# Designing an antibody Fv against Cas2

The target was the CRISPR-associated endonuclease Cas2 from Frankiaceae.

Target sequence: MTEPDGRFLVSFDVSSDRRRRKVATALERHGPKVLRSVYDLDLSVGRLDRLAARLTGLVEPDDHIVIVPYCPRCRQ

Starting Fv: VH: QVQLKQSDAELVKPGASVKISCKASGYSLTNYFTHWVKQKPEQGLDWIGYIRPLDDNIKYNEKFKDKVTLTADKSSSTASMHLNSLTSEDSAVYFCKREDVIFVYWGQGTTLTVSS VL: DILMTQSHKFMSTSVGDRVSITCKASQDIRVMLAWYQQKPGRSPKVLIYSASIRYTGVPDRFTGSGSGTDFTLTISNVQSEDLTDYFCQQSYRASRTFGVGTKLELK

All structures were computed models, and every binding outcome was predicted from them rather than measured.

## The heavy chain beside target residues 53 to 61

The first variant changed R to N at position H:52 in CDR-H2 and was expected to be a much weaker binder. (H: and L: mark the heavy and light chains, each numbered sequentially; target residues have no prefix.) H:R52 had formed a salt bridge with E60 and hydrogen bonds to the backbone of G57 and V59, whereas the short, neutral asparagine made no lasting contact. The lost charge probably mattered, especially with the acidic H:D55 also near E60. The starting Fv remained the parent sequence.

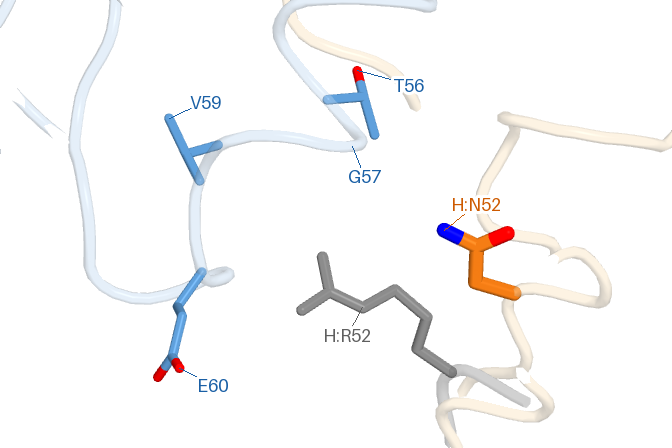
R to N at position H:52, with the old side chain in gray, the new one in orange and target residues T56, G57, V59 and E60 in blue. Dashes in these pictures mark polar contacts in a single prediction; some don't hold up in repeat predictions, and the text doesn't count them.

Combining R to G at position H:52 with Y to H at framework position L:49 gave a weaker predicted binder, and neither mutation was kept. Glycine, having no side chain, preserved none of the arginine's contacts. L:Y49 had only grazed I67 and P69, and histidine still grazed I67, so the heavy-chain mutation seemed the likelier cause.

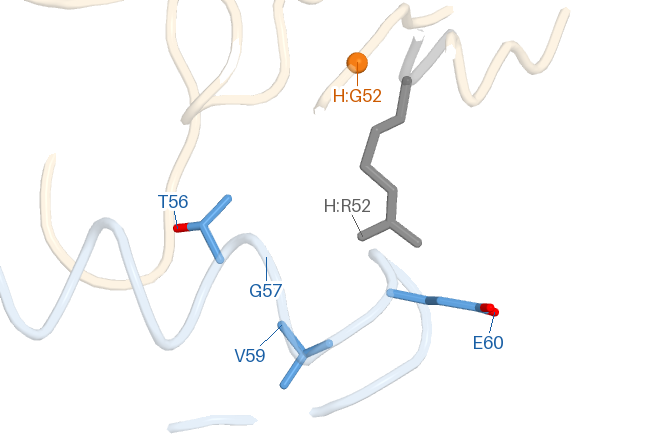
R to G at position H:52, beside target residues T56, G57, V59 and E60.

With F to Y at position H:33 in CDR-H1, expected binding was about the same. Phenylalanine had rested against E60 and P61. Tyrosine stayed against P61 and added hydrogen bonds to E60 and the V59 backbone, which perhaps only repaid the cost of removing its hydroxyl from water. The parent sequence was unchanged.

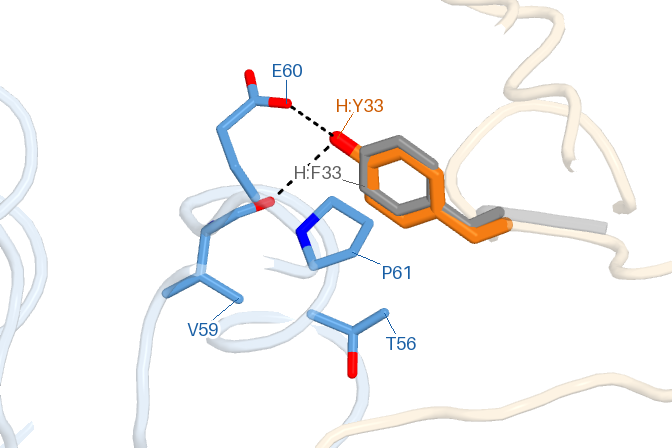
F to Y at position H:33, with target residues T56, V59, E60 and P61.

A variant with F to H at position H:33 was expected to be a stronger binder and became the parent sequence. Histidine kept the packing against P61 but not E60. Nearby, L:R96 settled against P61, while L:A94 lost its backbone hydrogen bond to D62. A smaller, polar ring may have suited this acidic loop, although the contacts did not clearly explain the gain.

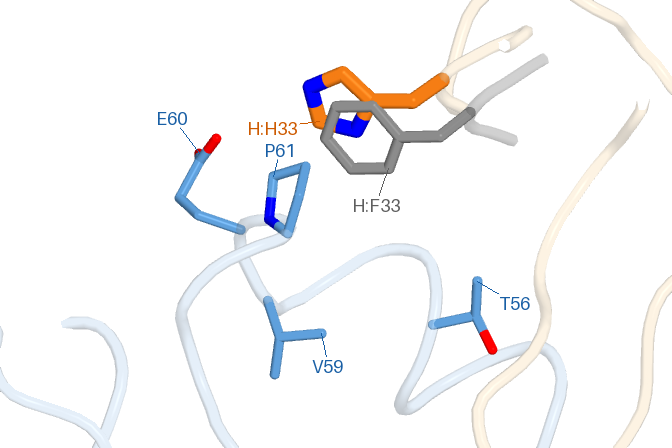
F to H at position H:33, with target residues T56, V59, E60 and P61.

Next door, Y to A at position H:32 produced a weaker predicted binder and was dropped. In the parent sequence, the tyrosine hydrogen-bonded to the A53 backbone and covered T56 and G57 at the end of a target helix. Alanine merely brushed T56, and among other shifts H:V101 lost its packing against I65. The large ring plausibly helped seat the heavy chain on the helix.

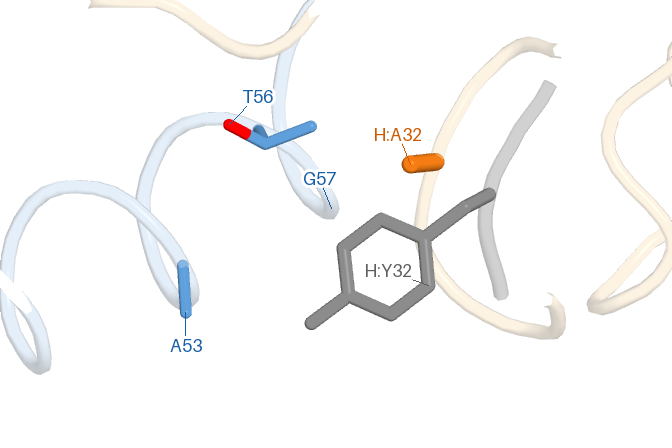
Y to A at position H:32, near target residues A53, T56 and G57.

## CDR-H3 and the light chain along the helix and strands

D to S at position H:100 in CDR-H3 came with M to Q at position L:32 in CDR-L1, and the result was expected to be a much weaker binder. Aspartate had packed against T56, whereas serine only skimmed A52 and T56, and H:I102 lost its packing against A52. Glutamine lay against H64 as methionine had. That pointed toward the CDR-H3 mutation without isolating it, and both were discarded.

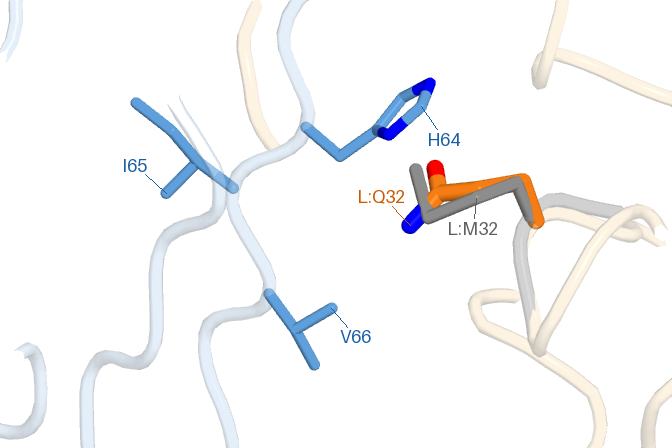
M to Q at position L:32, with target residues H64, I65 and V66.

The pairing of R to I at position H:98 in CDR-H3 and I to Y at position L:53 in CDR-L2 was predicted to bind more weakly and was not retained. The arginine's glancing contact with A53 disappeared, while tyrosine covered V68 and P69 as L:I53 had. The cost may have been indirect, since H:D100 no longer packed against T56, nor L:R96 against P61.

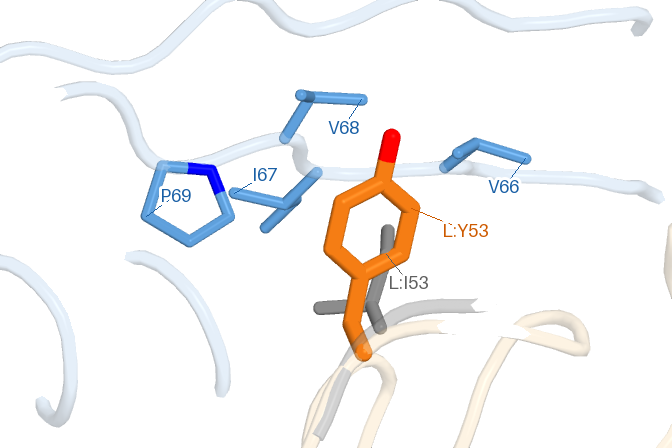
I to Y at position L:53, alongside target residues V66, I67, V68 and P69.

Changing R to Q at position H:52 and Y to I at position L:92 in CDR-L3 gave a far weaker expected binder. In the parent sequence, which was kept, H:R52 paired with E60, and L:Y92 both packed against H64 and made a backbone hydrogen bond to it. The variant could not be placed reliably on the target, so its contacts were unknown. Losing the charge, the aromatic ring or both could have been responsible.

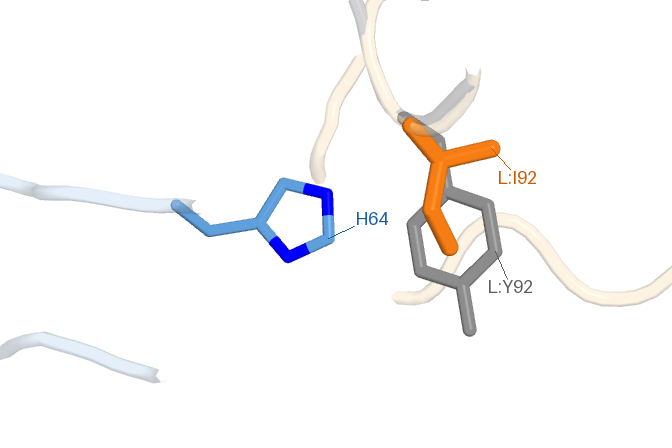
Y to I at position L:92, next to target residue H64.

## Both chains around the E60 and P61 loop

After R to M at position L:96 in CDR-L3, the Fv was expected to be a much weaker binder, and the mutation was rejected. Arginine had lain against P61 and hydrogen-bonded to its backbone. Modeling gave no trustworthy arrangement for the variant, but methionine's side chain cannot donate that hydrogen bond, which offered a plausible reason.

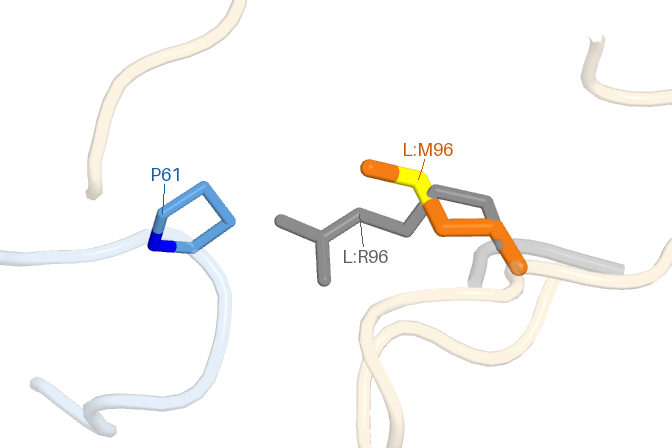
R to M at position L:96 near target residue P61, with the variant overlaid on the pose of the parent sequence.

A to V at position L:94, together with R to Y at position L:96, also made a much weaker predicted binder and was set aside. Valine lost alanine's faint contacts with P61 and D62, and tyrosine scarcely reached P61. The heavy chain's contacts shifted too: H:V101 lost its packing against L55 and its backbone hydrogen bond to T56, while H:D100 came close to the like-charged D49. The disturbance thus appeared to spread well beyond CDR-L3.

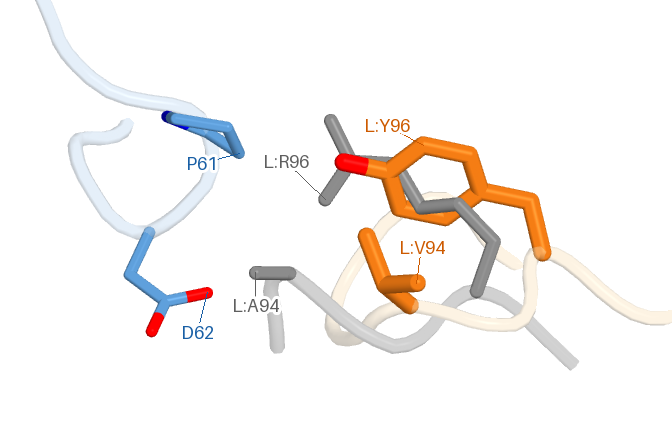
R to Y at position L:96 and A to V at position L:94, with target residues P61 and D62.

For H to K at position H:33, the prediction was a far weaker binder, so histidine stayed. Its ring had packed against P61, and the lysine variant yielded no dependable pose for comparison. Since phenylalanine, tyrosine and histidine had all been accommodated, this site seemed to need a flat ring against the proline more than a positive charge near E60.

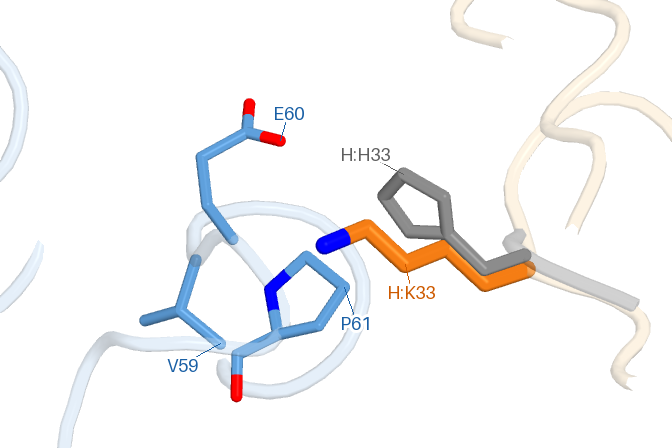
H to K at position H:33, superimposed on the pose of the parent sequence, with target residues V59, E60 and P61.

The variant carrying R to K at position H:52 and Y to M at position L:49 was expected to be a stronger binder, and both mutations entered the parent sequence. Lysine hydrogen-bonded to the G57 backbone in place of arginine's salt bridge with E60, and methionine gave up tyrosine's marginal contact with I67. Meanwhile H:H33 gained a hydrogen bond to E60 and H:H35 packed against P61, although H:D55 again lay near E60.

Unlike asparagine, glycine and glutamine, lysine preserved a positive charge at H:52, which may have mattered more than the salt bridge itself. Neither mutation was tested alone, so the gain belonged to the pair.

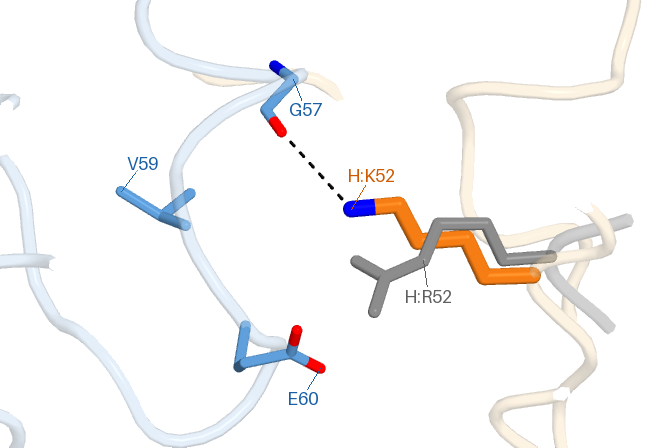
R to K at position H:52, with target residues G57, V59 and E60.

R to K at position L:96 was predicted to give a much weaker binder and was not adopted. Lysine only brushed P61, without arginine's packing or its hydrogen bond to the backbone, and H:H35 also lost its packing there. Charge alone was apparently insufficient here, and the reach and flat shape of the guanidinium group probably counted.

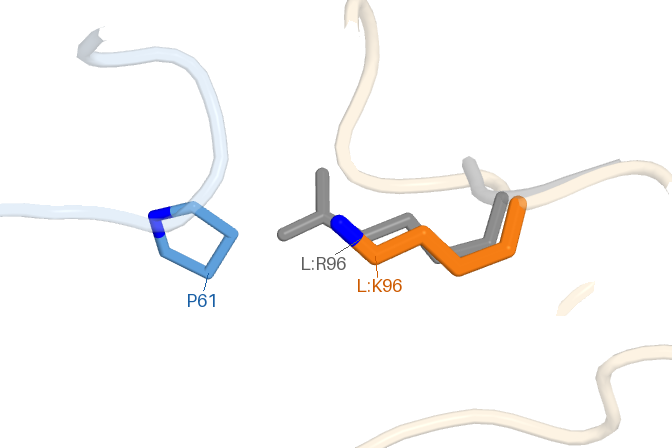
R to K at position L:96, beside target residue P61.

## CDR-H3, CDR-L3 and CDR-L1 from the helix to H64

With V to T at position H:101 and S to N at position L:91, a weaker binder was expected, and the parent sequence stood. Threonine kept valine's packing against L55 and I65 and its backbone hydrogen bond to T56, and added a hydrogen bond to the A52 backbone. Asparagine, like serine, made only slight contact with P61 and H64. These contacts did not explain the loss, though placing a hydroxyl among hydrophobic side chains might have carried a cost.

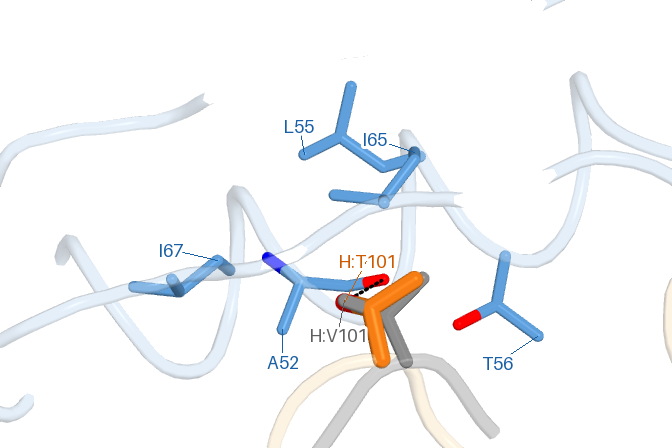
V to T at position H:101, among target residues A52, L55, T56, I65 and I67.

Mutating R to G at position L:96 left a far weaker predicted binder, so arginine was retained. Glycine replaced neither the packing nor the hydrogen bond at P61, and H:H35 again lost its packing against that proline. As with methionine, tyrosine and lysine, the result suggested a specific need for arginine.

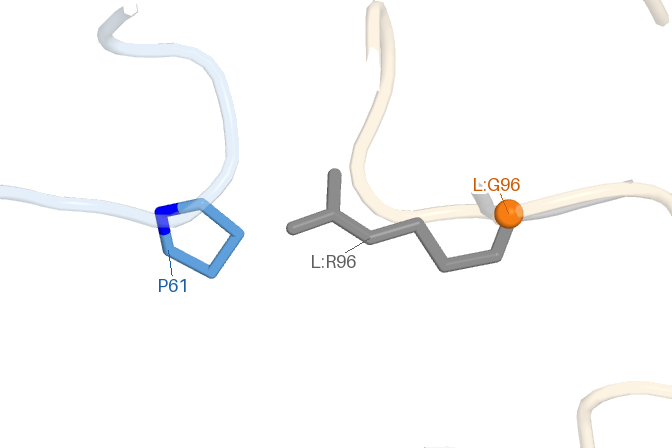
R to G at position L:96, with target residue P61.

A variant with M to Q at position L:32 and R to K at position L:93 was expected to bind about as well as the parent sequence and did not replace it. Glutamine again maintained the packing against H64. Lysine lost arginine's fleeting contact with D62, and L:A94 stopped packing against P61, at no evident net cost. This tolerance of glutamine strengthened the suspicion that serine at H:100 had caused the earlier large loss.

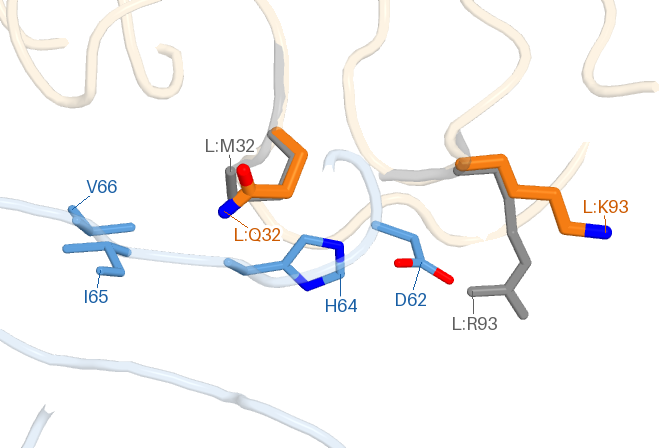
M to Q at position L:32 and R to K at position L:93, with target residues D62, H64, I65 and V66.

## The whole interface

The best design carried F to H at position H:33, R to K at position H:52 and Y to M at position L:49. It was expected to be a stronger binder than the starting Fv, and its interface was modeled with confidence.

Final Fv: VH: QVQLKQSDAELVKPGASVKISCKASGYSLTNYHTHWVKQKPEQGLDWIGYIKPLDDNIKYNEKFKDKVTLTADKSSSTASMHLNSLTSEDSAVYFCKREDVIFVYWGQGTTLTVSS VL: DILMTQSHKFMSTSVGDRVSITCKASQDIRVMLAWYQQKPGRSPKVLIMSASIRYTGVPDRFTGSGSGTDFTLTISNVQSEDLTDYFCQQSYRASRTFGVGTKLELK

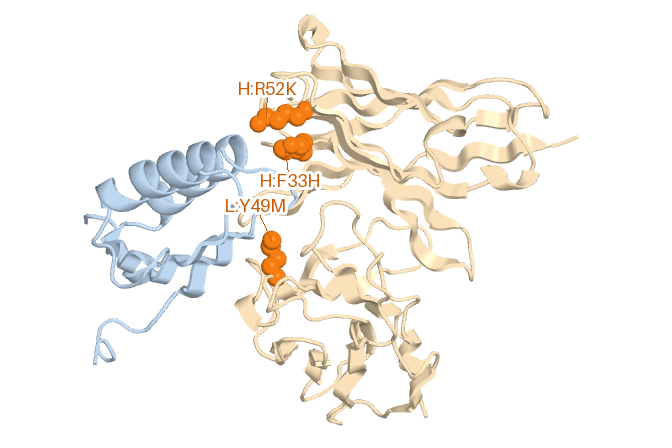
The final complex, with the target in pale blue, the binder in pale orange and the side chains that differ from the start as orange spheres.

The predictions favored a binder that enclosed the target's E60 and P61 loop with both chains. That meant arginine at L:96 to engage P61 and its backbone, a ring at H:33, with histidine the best tried, and a long, positive side chain at H:52. Along the helix they favored tyrosine at H:32 and, on the less certain evidence of paired mutations, aspartate at H:100 against T56 and a nonpolar valine at H:101 against L55 and I65.

On the strands, L:Y92 and L:M32 met H64, and L:I53 covered V68 and P69; of these, only L:32 was seen to tolerate a substitute. The hydrophobic H:I102 and H:F103 and the salt bridge from L:R30 to D13 also belonged to the modeled interface but were never varied.

The predictions argued against replacing L:R96, even with lysine, against neutral residues at H:52, and against removing the rings at H:32 or H:33. Extra hydrogen bonds did not reliably improve predicted binding, and side chains whose shape and charge fitted the loop around P61 appeared to matter more.